Fitting an antibody to a methionyl aminopeptidase

The starting design is an antibody Fv whose heavy chain (HC) and light chain (LC) rest against helices of a type I methionyl aminopeptidase from Rhodospirillales, possibly just one domain of it. All structures and binding changes here are computed, not measured in a laboratory.

Target: MVDPNDQEVAAMRAAGDIAGQFIDAVDRTDMATWSPEDWRGFIEAICSAYVDALIEQQIAINIALSKVQGVPG

Starting design: VH: QVQLQQSGAELMKPGASVKISCKATGYVFLSYKIAWVKQRPGHGLEWIGEISLLTGKKNYNEKFKGKATFTADTSSNTAYMQLSSLTSEDSAVYYCARSSLTSVVFDYWGQGTTLTVSS VL: DIQMTQTTSSLSASLGDRVTISCRASQDVLLRLNWYQQKPDGTVKLLIYYANLLQSGVPSRFSGSGSGTDYSLTISNLEQEDIATYFCQQYNSYPLTFGGGTKLEIK

Modelled complex:
């Protein structure tokens, strides 16, 4: 496995927070009892949170770069 | 196929309350947020607020606090918005829309529900 | 609250034209801007998010640009199906706010 960079690690943490919230919301801690729909919802929530976090980090990087470089038109 | 199906048009008198529904199909309801948007001619689109179906957390536009109340029934995959103390200012088309739990990008919208409040 | 202004409320153009719809924010929205299309029947679709990212299934003739307080939606090679009202929406801060809309008609 390729080691994740700092942005990917932060995005994994954001997804992990959502994973914990999903497990709490399903109100069943034994994952062996999860339906296919439960599993799909879990994966969708995690993947969406990961992608959203990466997009937000790119926004922050672009803002920081524009301040240093004086934002050419 | 993701679909948000809203309840039908409503004709109401001032002072009444109304409950608009938004039934979700084609995706896992619990894994998303539902937002509510008001559209009046001359006033454009107004974000009323949103509810996380995962946590039940609600975020209201301050302008609509006391006017709008969000609920959801996860067993029927349906979100609701109740509007109270209706006035003519509440006459509008109301939309529900979906976003991921961590964004405010509305990728799917309901068909709209027309509310007419007349004396 | 961040005010979103679309100064052009209505716009007429011919098939095949290139059209630019403008959106101005009362303060910097840091590229956190979406574009939506509302068809005459009321159907709403997401076109662009994060100022310039094209939503899946949206034709490549749509593009978004801008930064800071000034953003644009460009439609190249205008088609009949592009008759609609176009709204920008910022998500830099709550409450989320929309522009007043620009109605596009084909003459």
């Amino acid at each position: 496995m390729v080691d994740p960079n700092d942005q990917e690690v932060a995005a994994m943490r954001a997804a992990g927070d959502i994973a914990g919230q999903f497990i709490d919301a399903v109100d069943r801690t034994d994952m062996a009892t999860w339906s296919p729909e439960d599993w799909r919802g879990f994966i969708e929530a995690i993947c969406s949170a990961y992608v959203d976090a990466l997009i937000e980090q790119q926004i922050a990087i672009n803002i920081a770069l524009s301040k240093v470089q004086g934002v050419p038109g | 196929q993701v679909q948000l199906q809203q309840s039908g048009a409503e004709l109401m008198k001032p002072g009444a309350s109304v409950k608009i529904s938004c039934k979700a199909t084609g995706y896992v309801f619990l894994s998303y947020k539902i937002a509510w948007v008001k559209q009046r001619p001359g006033h454009g689109l107004e974000w009323i607020g949103e509810i996380s179906l995962l946590t039940g957390k609600k975020n209201y536009n301050e302008k609509f606090k006391g006017k709008a109340t969000f609920t959801a029934d996860t067993s029927s995959n349906t979100a609701y918005m109740q509007l109270s103390s209706l006035t003519s200012e509440d006459s509008a088309v109301y939309y529900c829309a979906r976003s991921s739990l961590t964004s405010v990008v509305f990728d799917y919208w309901g068909q709209g529900t027309t509310l007419t409040v007349s004396s | 609250d961040i005010q979103m202004t679309q100064t052009t409320s209505s716009l007429s153009a011919s098939l095949g034209d290139r059209v630019t719809i403008s959106c101005r924010a009362s303060q910097d929205v840091l590229l956190r801007l979406n574009w939506y299309q509302q068809k005459p029947d009321g159907t709403v679709k997401l076109l662009i998010y994060y100022a310039n990212l094209l939503q899946s299934g949206v034709p490549s003739r749509f593009s978004g640009s801008g930064s800071g307080t000034d953003y644009s939606l460009t439609i190249s090679n205008l088609e009949q199906e592009d008759i609609a009202t176009y709204f920008c929406q910022q998500y830099n801060s709550y409450p989320l706010t929309f522009g007043g809309g620009t109605k596009l008609e084909i003459k």

Numbering is sequential along each chain, and residues without an HC or LC label belong to the target. HC Val28, HC Ser31 and HC Tyr32 lie along Arg40, Gly41 and Glu44, while HC Leu54 covers Gln21, Phe22 and Ala25. The third HC loop touches Ile18 and hydrogen-bonds to Asp52. The LC rests on Ile55, Ile59 and Ile63, with LC Arg32 forming a salt bridge to Glu56.

Each design is made from, and compared with, the best so far, called the reference. At first this is the starting design.

Problem: Is histidine in place of HC Thr102 likely to make the binder stickier?

Solution: No, it is predicted to be less sticky. Threonine fits against Ile18, Ala49 and Asp52 and hydrogen-bonds to the aspartate. With histidine the binder cannot be placed reliably, perhaps because the ring is too large for this spot.

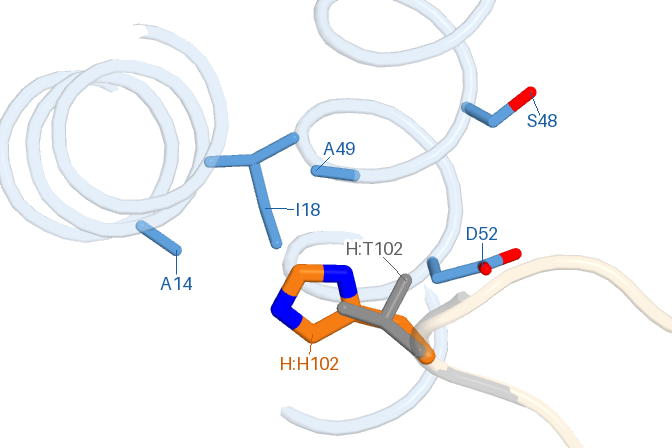
Histidine (orange) in place of HC Thr102 (gray), with target residues including Ile18, Ala49 and Asp52 in blue. Dashes in these pictures mark polar contacts in a single prediction; the discussion ignores those that don't recur across predictions.

Problem: Classify the design with isoleucine in place of HC Leu30 and threonine in place of HC Ser100 as affinity-enhancing, affinity-reducing or neutral.

Solution: Affinity-enhancing, by prediction, and it becomes the reference. HC Ile30 meets Phe22, where leucine meets Ala25. HC Thr100 keeps the hydrogen bond to Asp52 and, with its extra methyl group, also rests on Ser48. Either edit could supply the gain.

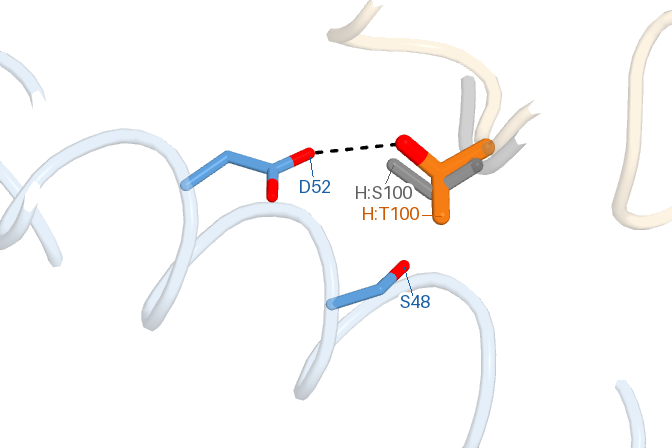
Threonine in place of HC Ser100, with Ser48 and Asp52.

Problem: Is weaker binding expected with threonine in place of HC Val28?

Solution: No, comparable binding is predicted, and the reference stands. Threonine keeps Gly41 but trades contact with Glu37 and Arg40 for a hydrogen bond to Glu44, apparently an even exchange.

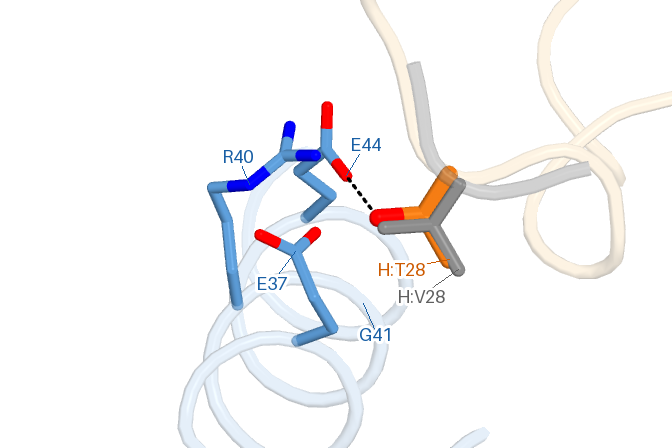
Threonine in place of HC Val28, with Glu37, Arg40, Gly41 and Glu44.

Problem: Is the interaction likely to be reinforced by isoleucine in place of HC Leu54 and serine in place of HC Thr102?

Solution: No, it is predicted to be undermined. Isoleucine keeps leucine's partners. Serine retains the hydrogen bond to Asp52 but loses the packing against Ile18, Ala49 and Asp52, which suggests that threonine's methyl group matters.

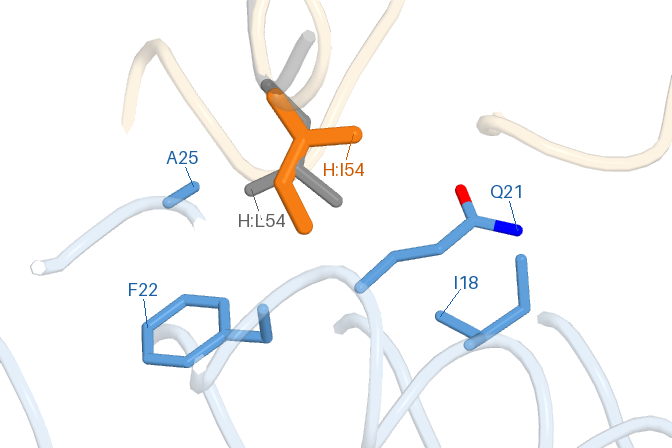
Isoleucine in place of HC Leu54, with Gln21, Phe22 and Ala25.

Problem: Would you expect valines in place of HC Ile30 and HC Leu54 to loosen the binder's hold?

Solution: Yes, the modelled hold loosens. HC Val30 still reaches Phe22, while HC Val54 keeps Phe22 and Ala25 but loses Gln21. Each side chain is a carbon smaller and probably covers this patch less fully.

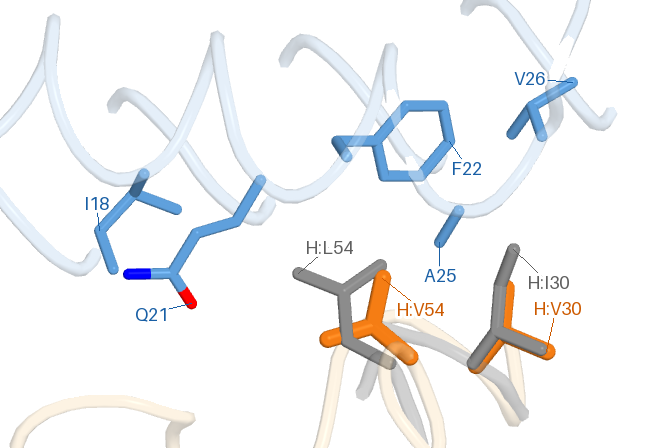
Valines in place of HC Ile30 and HC Leu54, with Gln21, Phe22 and Ala25.

Problem: Are aspartate in place of HC Gly26 and alanine in place of HC Ser103 likely to make the binder stickier?

Solution: No, it is expected to be less sticky. Alanine settles against Asp52, which serine only grazes, and HC position 26 has no lasting target contact either way. The contacts do not explain the loss.

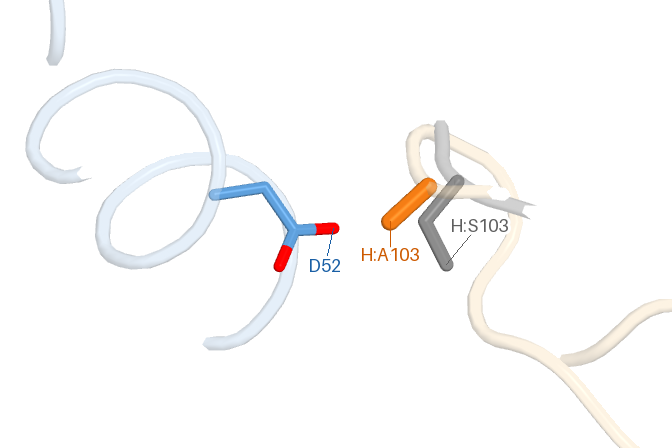
Alanine in place of HC Ser103, with Asp52.

Problem: Classify the effect on affinity of asparagines in place of HC Ser103 and LC Leu53.

Solution: The predicted effect is neutral, so neither edit is kept. HC Asn103 lies against Asp52 and hydrogen-bonds to it, while LC Asn53 gives up leucine's hydrophobic contact with Ile55. Gain and loss may cancel.

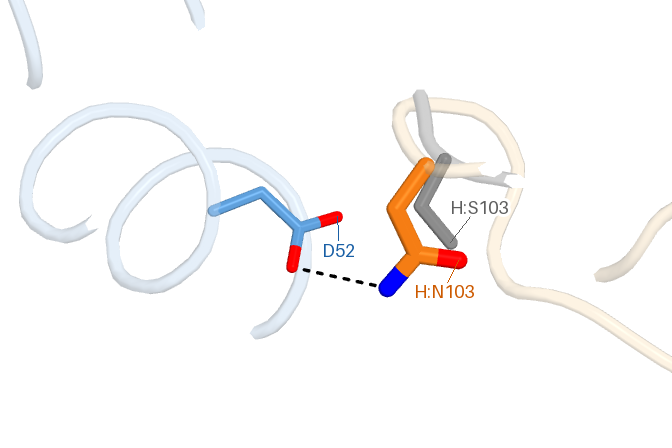
Asparagine in place of HC Ser103, with Asp52.

Problem: Is the design with isoleucine in place of HC Thr55 expected to bind less well than the reference?

Solution: Yes, weaker binding is predicted. Both side chains merely brush Gln21, so the contacts offer no reason. A polar group may simply suit this edge of the interface better.

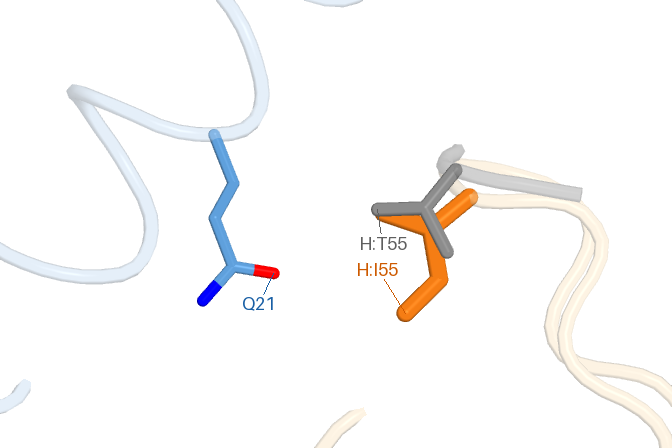
Isoleucine in place of HC Thr55, with Gln21.

Problem: Is the interaction likely to be reinforced by alanine in place of HC Thr102 and phenylalanine in place of LC Leu31?

Solution: No, the computed interaction weakens. Phenylalanine keeps Ile59 and adds Asn62 and Ile63. Alanine, however, loses Ile18 and Ala49 and has no hydroxyl to offer Asp52, which plausibly outweighs the wider LC contact.

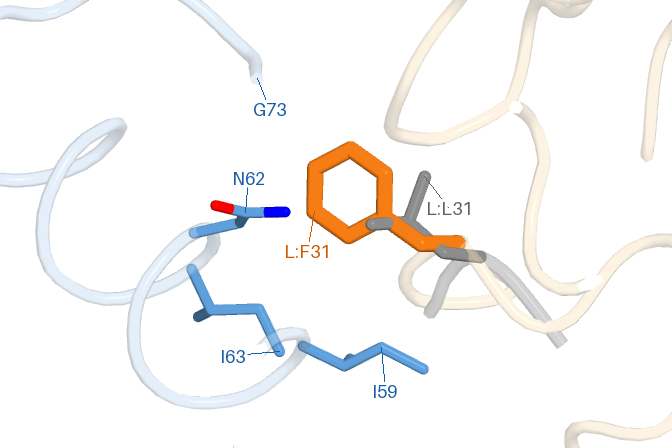
Phenylalanine in place of LC Leu31, with Ile59, Asn62 and Ile63.

Problem: Would you expect aspartate in place of HC Val28 and asparagine in place of LC Tyr50 to loosen the hold?

Solution: Yes, the predicted hold loosens greatly, and no dependable bound arrangement emerges. Valine lies on Glu37, Arg40 and Gly41, where nearby acidic residues could repel an aspartate. Asparagine also lacks the ring that covers Ile55 and Ile59. Either edit could be responsible.

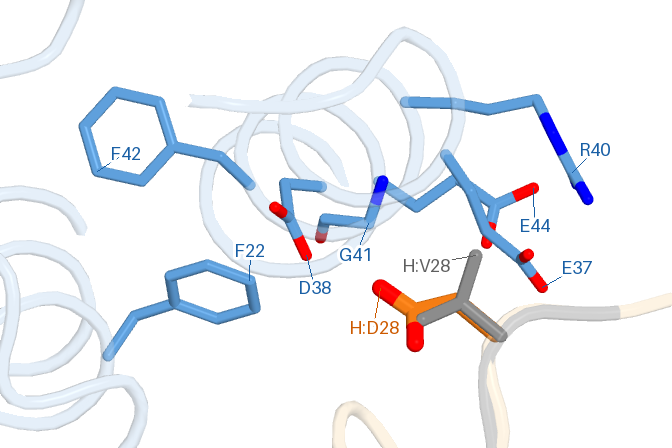
Aspartate in place of HC Val28, laid onto the earlier design's pose, with Glu37, Asp38, Arg40 and Glu44.

Problem: Are alanine in place of HC Thr102 and glycine in place of LC Arg32 likely to make the binder stickier?

Solution: No, it is predicted to be far less sticky, and its position on the target becomes uncertain. The edits remove the hydroxyl that bonds to Asp52 and the positive charge that pairs with Glu56, probably costing each chain an anchor.

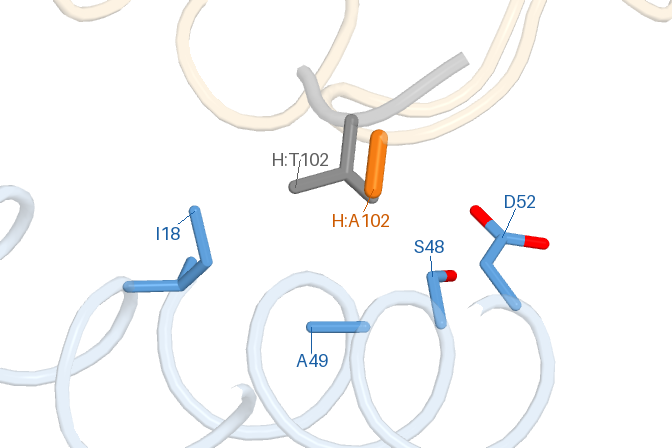
Alanine in place of HC Thr102, with Ile18, Ala49 and Asp52.

Problem: Classify the effect on affinity of tyrosine in place of HC Gly26 and phenylalanine in place of HC Leu54.

Solution: Affinity-reducing, as modelled. Tyrosine, like glycine, finds no stable target partner. Phenylalanine gains Ile18 but leaves Ala25, and elsewhere LC Leu53 comes off Ile55. The added bulk may shift how the binder sits.

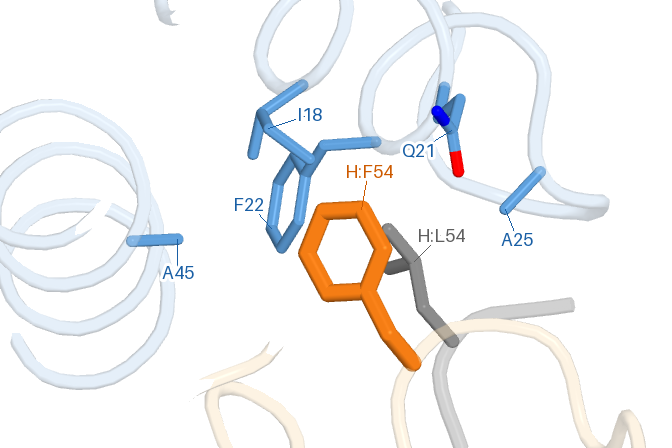
Phenylalanine in place of HC Leu54, with Ile18, Gln21, Phe22 and Ala25.

Problem: Is weaker binding expected with phenylalanine in place of LC Tyr91?

Solution: No, much better binding is predicted, and this design becomes the reference. Either ring only skims Glu56, but LC Tyr50 now lies against that glutamate and hydrogen-bonds to it. The benefit appears indirect: removing a hydroxyl may let neighboring side chains settle around the carboxylate.

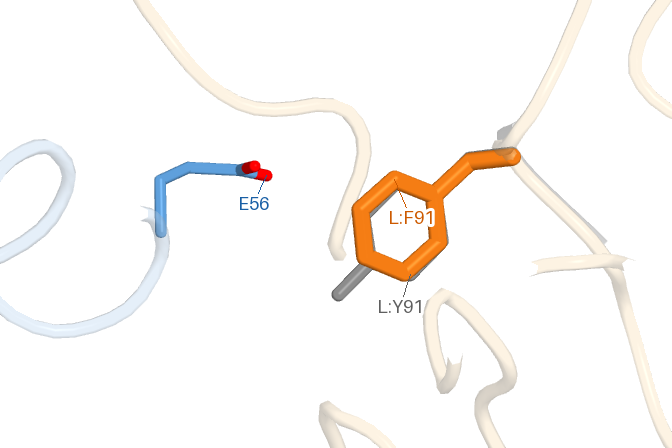
Phenylalanine in place of LC Tyr91, with Glu56.

Problem: Is the interaction likely to be reinforced by glycine in place of HC Ser31 and isoleucine in place of HC Leu54?

Solution: No, it is expected to be undermined. Glycine loses serine's contact with Gly41, including a hydrogen bond to its backbone, and isoleucine misses Ala25. HC Thr102 gains packing against Asp52, apparently too little to compensate.

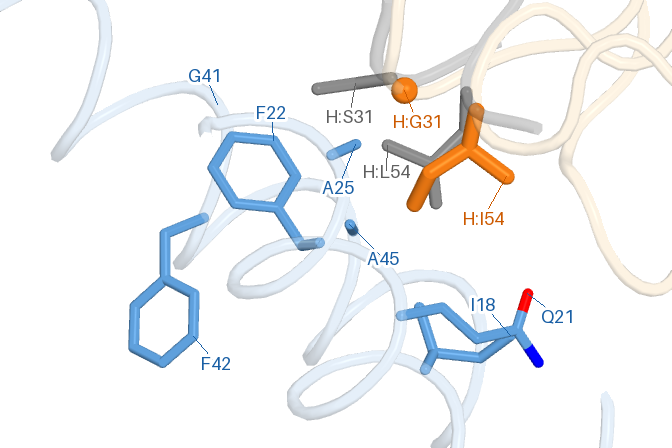
Glycine in place of HC Ser31 and isoleucine in place of HC Leu54, with Gln21, Phe22, Ala25 and Gly41.

Problem: Would you expect glutamine in place of HC Ser31 and phenylalanine in place of LC Leu30 to loosen the hold?

Solution: Yes, the computed hold loosens sharply. Phenylalanine keeps leucine's partner, Ile63. Glutamine touches Phe22 and Gly41 but lacks the backbone hydrogen bond. Although HC Ser103 gains a bond to Asp52, HC Val28 loses Arg40 and HC Leu54 loses Phe22, as if the longer glutamine pushes its neighbors away.

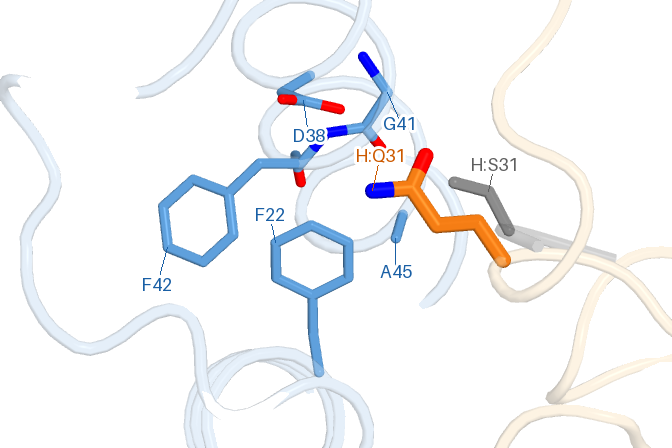
Glutamine in place of HC Ser31, with Phe22, Gly41 and Ala45.

Problem: Are lysine in place of HC Tyr32 and tyrosine in place of LC Phe91 likely to make the binder stickier?

Solution: No, it is predicted to be much less sticky. Despite its positive charge, lysine hardly meets Glu44, to which HC Tyr32 hydrogen-bonds. HC Thr102 gains packing against Asp52, but HC Ser31 loses its bond to Gly41 and LC Tyr50 its packing against Glu56. Undoing the earlier edit at LC position 91 probably contributes.

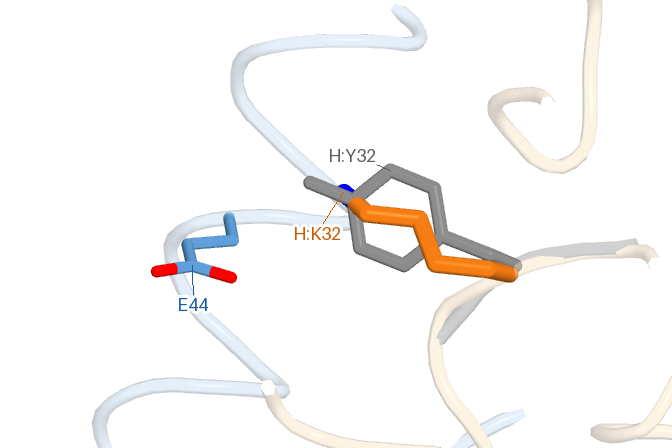
Lysine in place of HC Tyr32, with Glu44.

Problem: Classify the effect on affinity of threonine in place of HC Val28 and serine in place of HC Val104.

Solution: Affinity-enhancing, by prediction, and both edits enter the reference. Threonine trades Arg40 for a hydrogen bond to Glu44, and HC Ser31 moves its packing from Gly41 to Ala45. HC position 104 has no lasting target contact before or after. Threonine alone is neutral in an earlier reference, so the gain may depend on HC Ser104 or on the changed background.

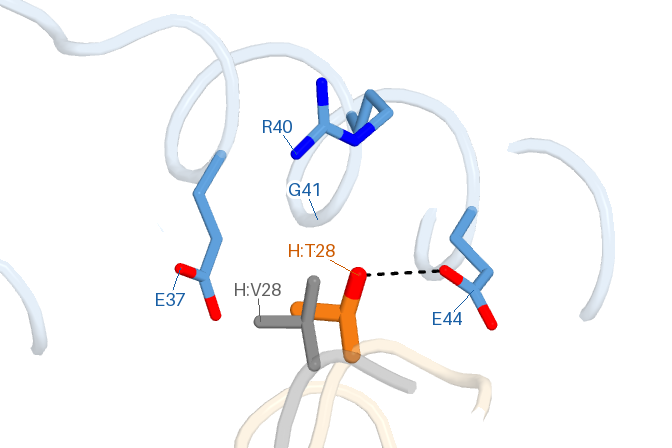
Threonine in place of HC Val28, with Arg40, Gly41 and Glu44.

Problem: Is weaker binding expected with valine in place of HC Ser31 and tryptophan in place of HC Leu101?

Solution: Yes, far weaker binding is predicted. Valine keeps Ala45 and adds Phe22, but forfeits the hydrogen bond to Gly41. Tryptophan meets Ile18 as leucine does, while HC Thr102 loses that contact, possibly crowded out by the large ring.

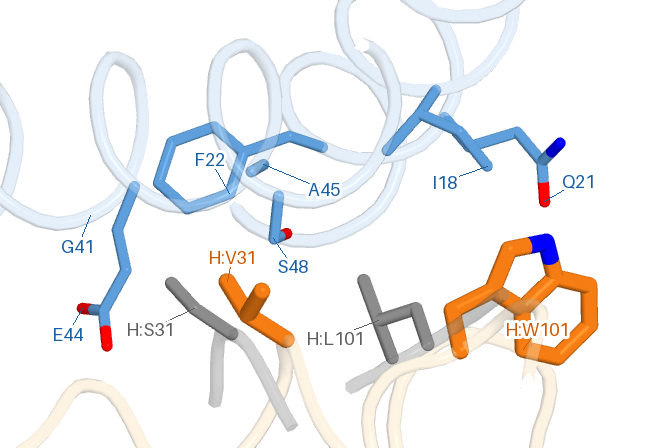
Valine in place of HC Ser31 and tryptophan in place of HC Leu101, with Ile18, Phe22, Gly41 and Ala45.

The best design overall carries HC Thr28, HC Ile30, HC Thr100, HC Ser104 and LC Phe91. It is predicted to bind far better than the start, with a confidently modelled interface.

Final design: VH: QVQLQQSGAELMKPGASVKISCKATGYTFISYKIAWVKQRPGHGLEWIGEISLLTGKKNYNEKFKGKATFTADTSSNTAYMQLSSLTSEDSAVYYCARSTLTSSVFDYWGQGTTLTVSS VL: DIQMTQTTSSLSASLGDRVTISCRASQDVLLRLNWYQQKPDGTVKLLIYYANLLQSGVPSRFSGSGSGTDYSLTISNLEQEDIATYFCQQFNSYPLTFGGGTKLEIK

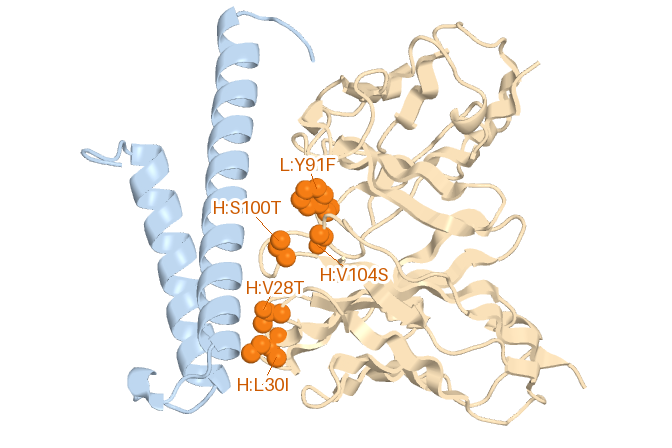
The final complex, with the target pale blue, the binder pale orange and side chains that differ from the start as orange spheres.

The predictions favor a binder that meets this target's acidic residues with well-placed hydroxyls: HC Thr28 and HC Tyr32 at Glu44, HC Thr100 and HC Thr102 at Asp52, and LC Tyr50 at Glu56, alongside the salt bridge from LC Arg32. Phenylalanine at LC position 91 gives the clearest single gain, seemingly by helping LC Tyr50 engage. At HC position 31, they favor a small serine that can bond to the backbone of Gly41.

Around these polar contacts, they favor medium-sized hydrophobic side chains: HC Ile30 and HC Leu54 at Phe22, HC Leu101 at Ile18, and LC leucines 30, 31 and 53 along Ile55, Ile59 and Ile63.

They argue against histidine at HC position 102 and isoleucine at HC position 55. Less certainly, because the edits come in pairs, they also discourage replacing HC Gly26, HC Ser31 or HC Leu54, putting a negative charge at HC position 28, and removing the groups that bond to Glu44, Asp52 and Glu56.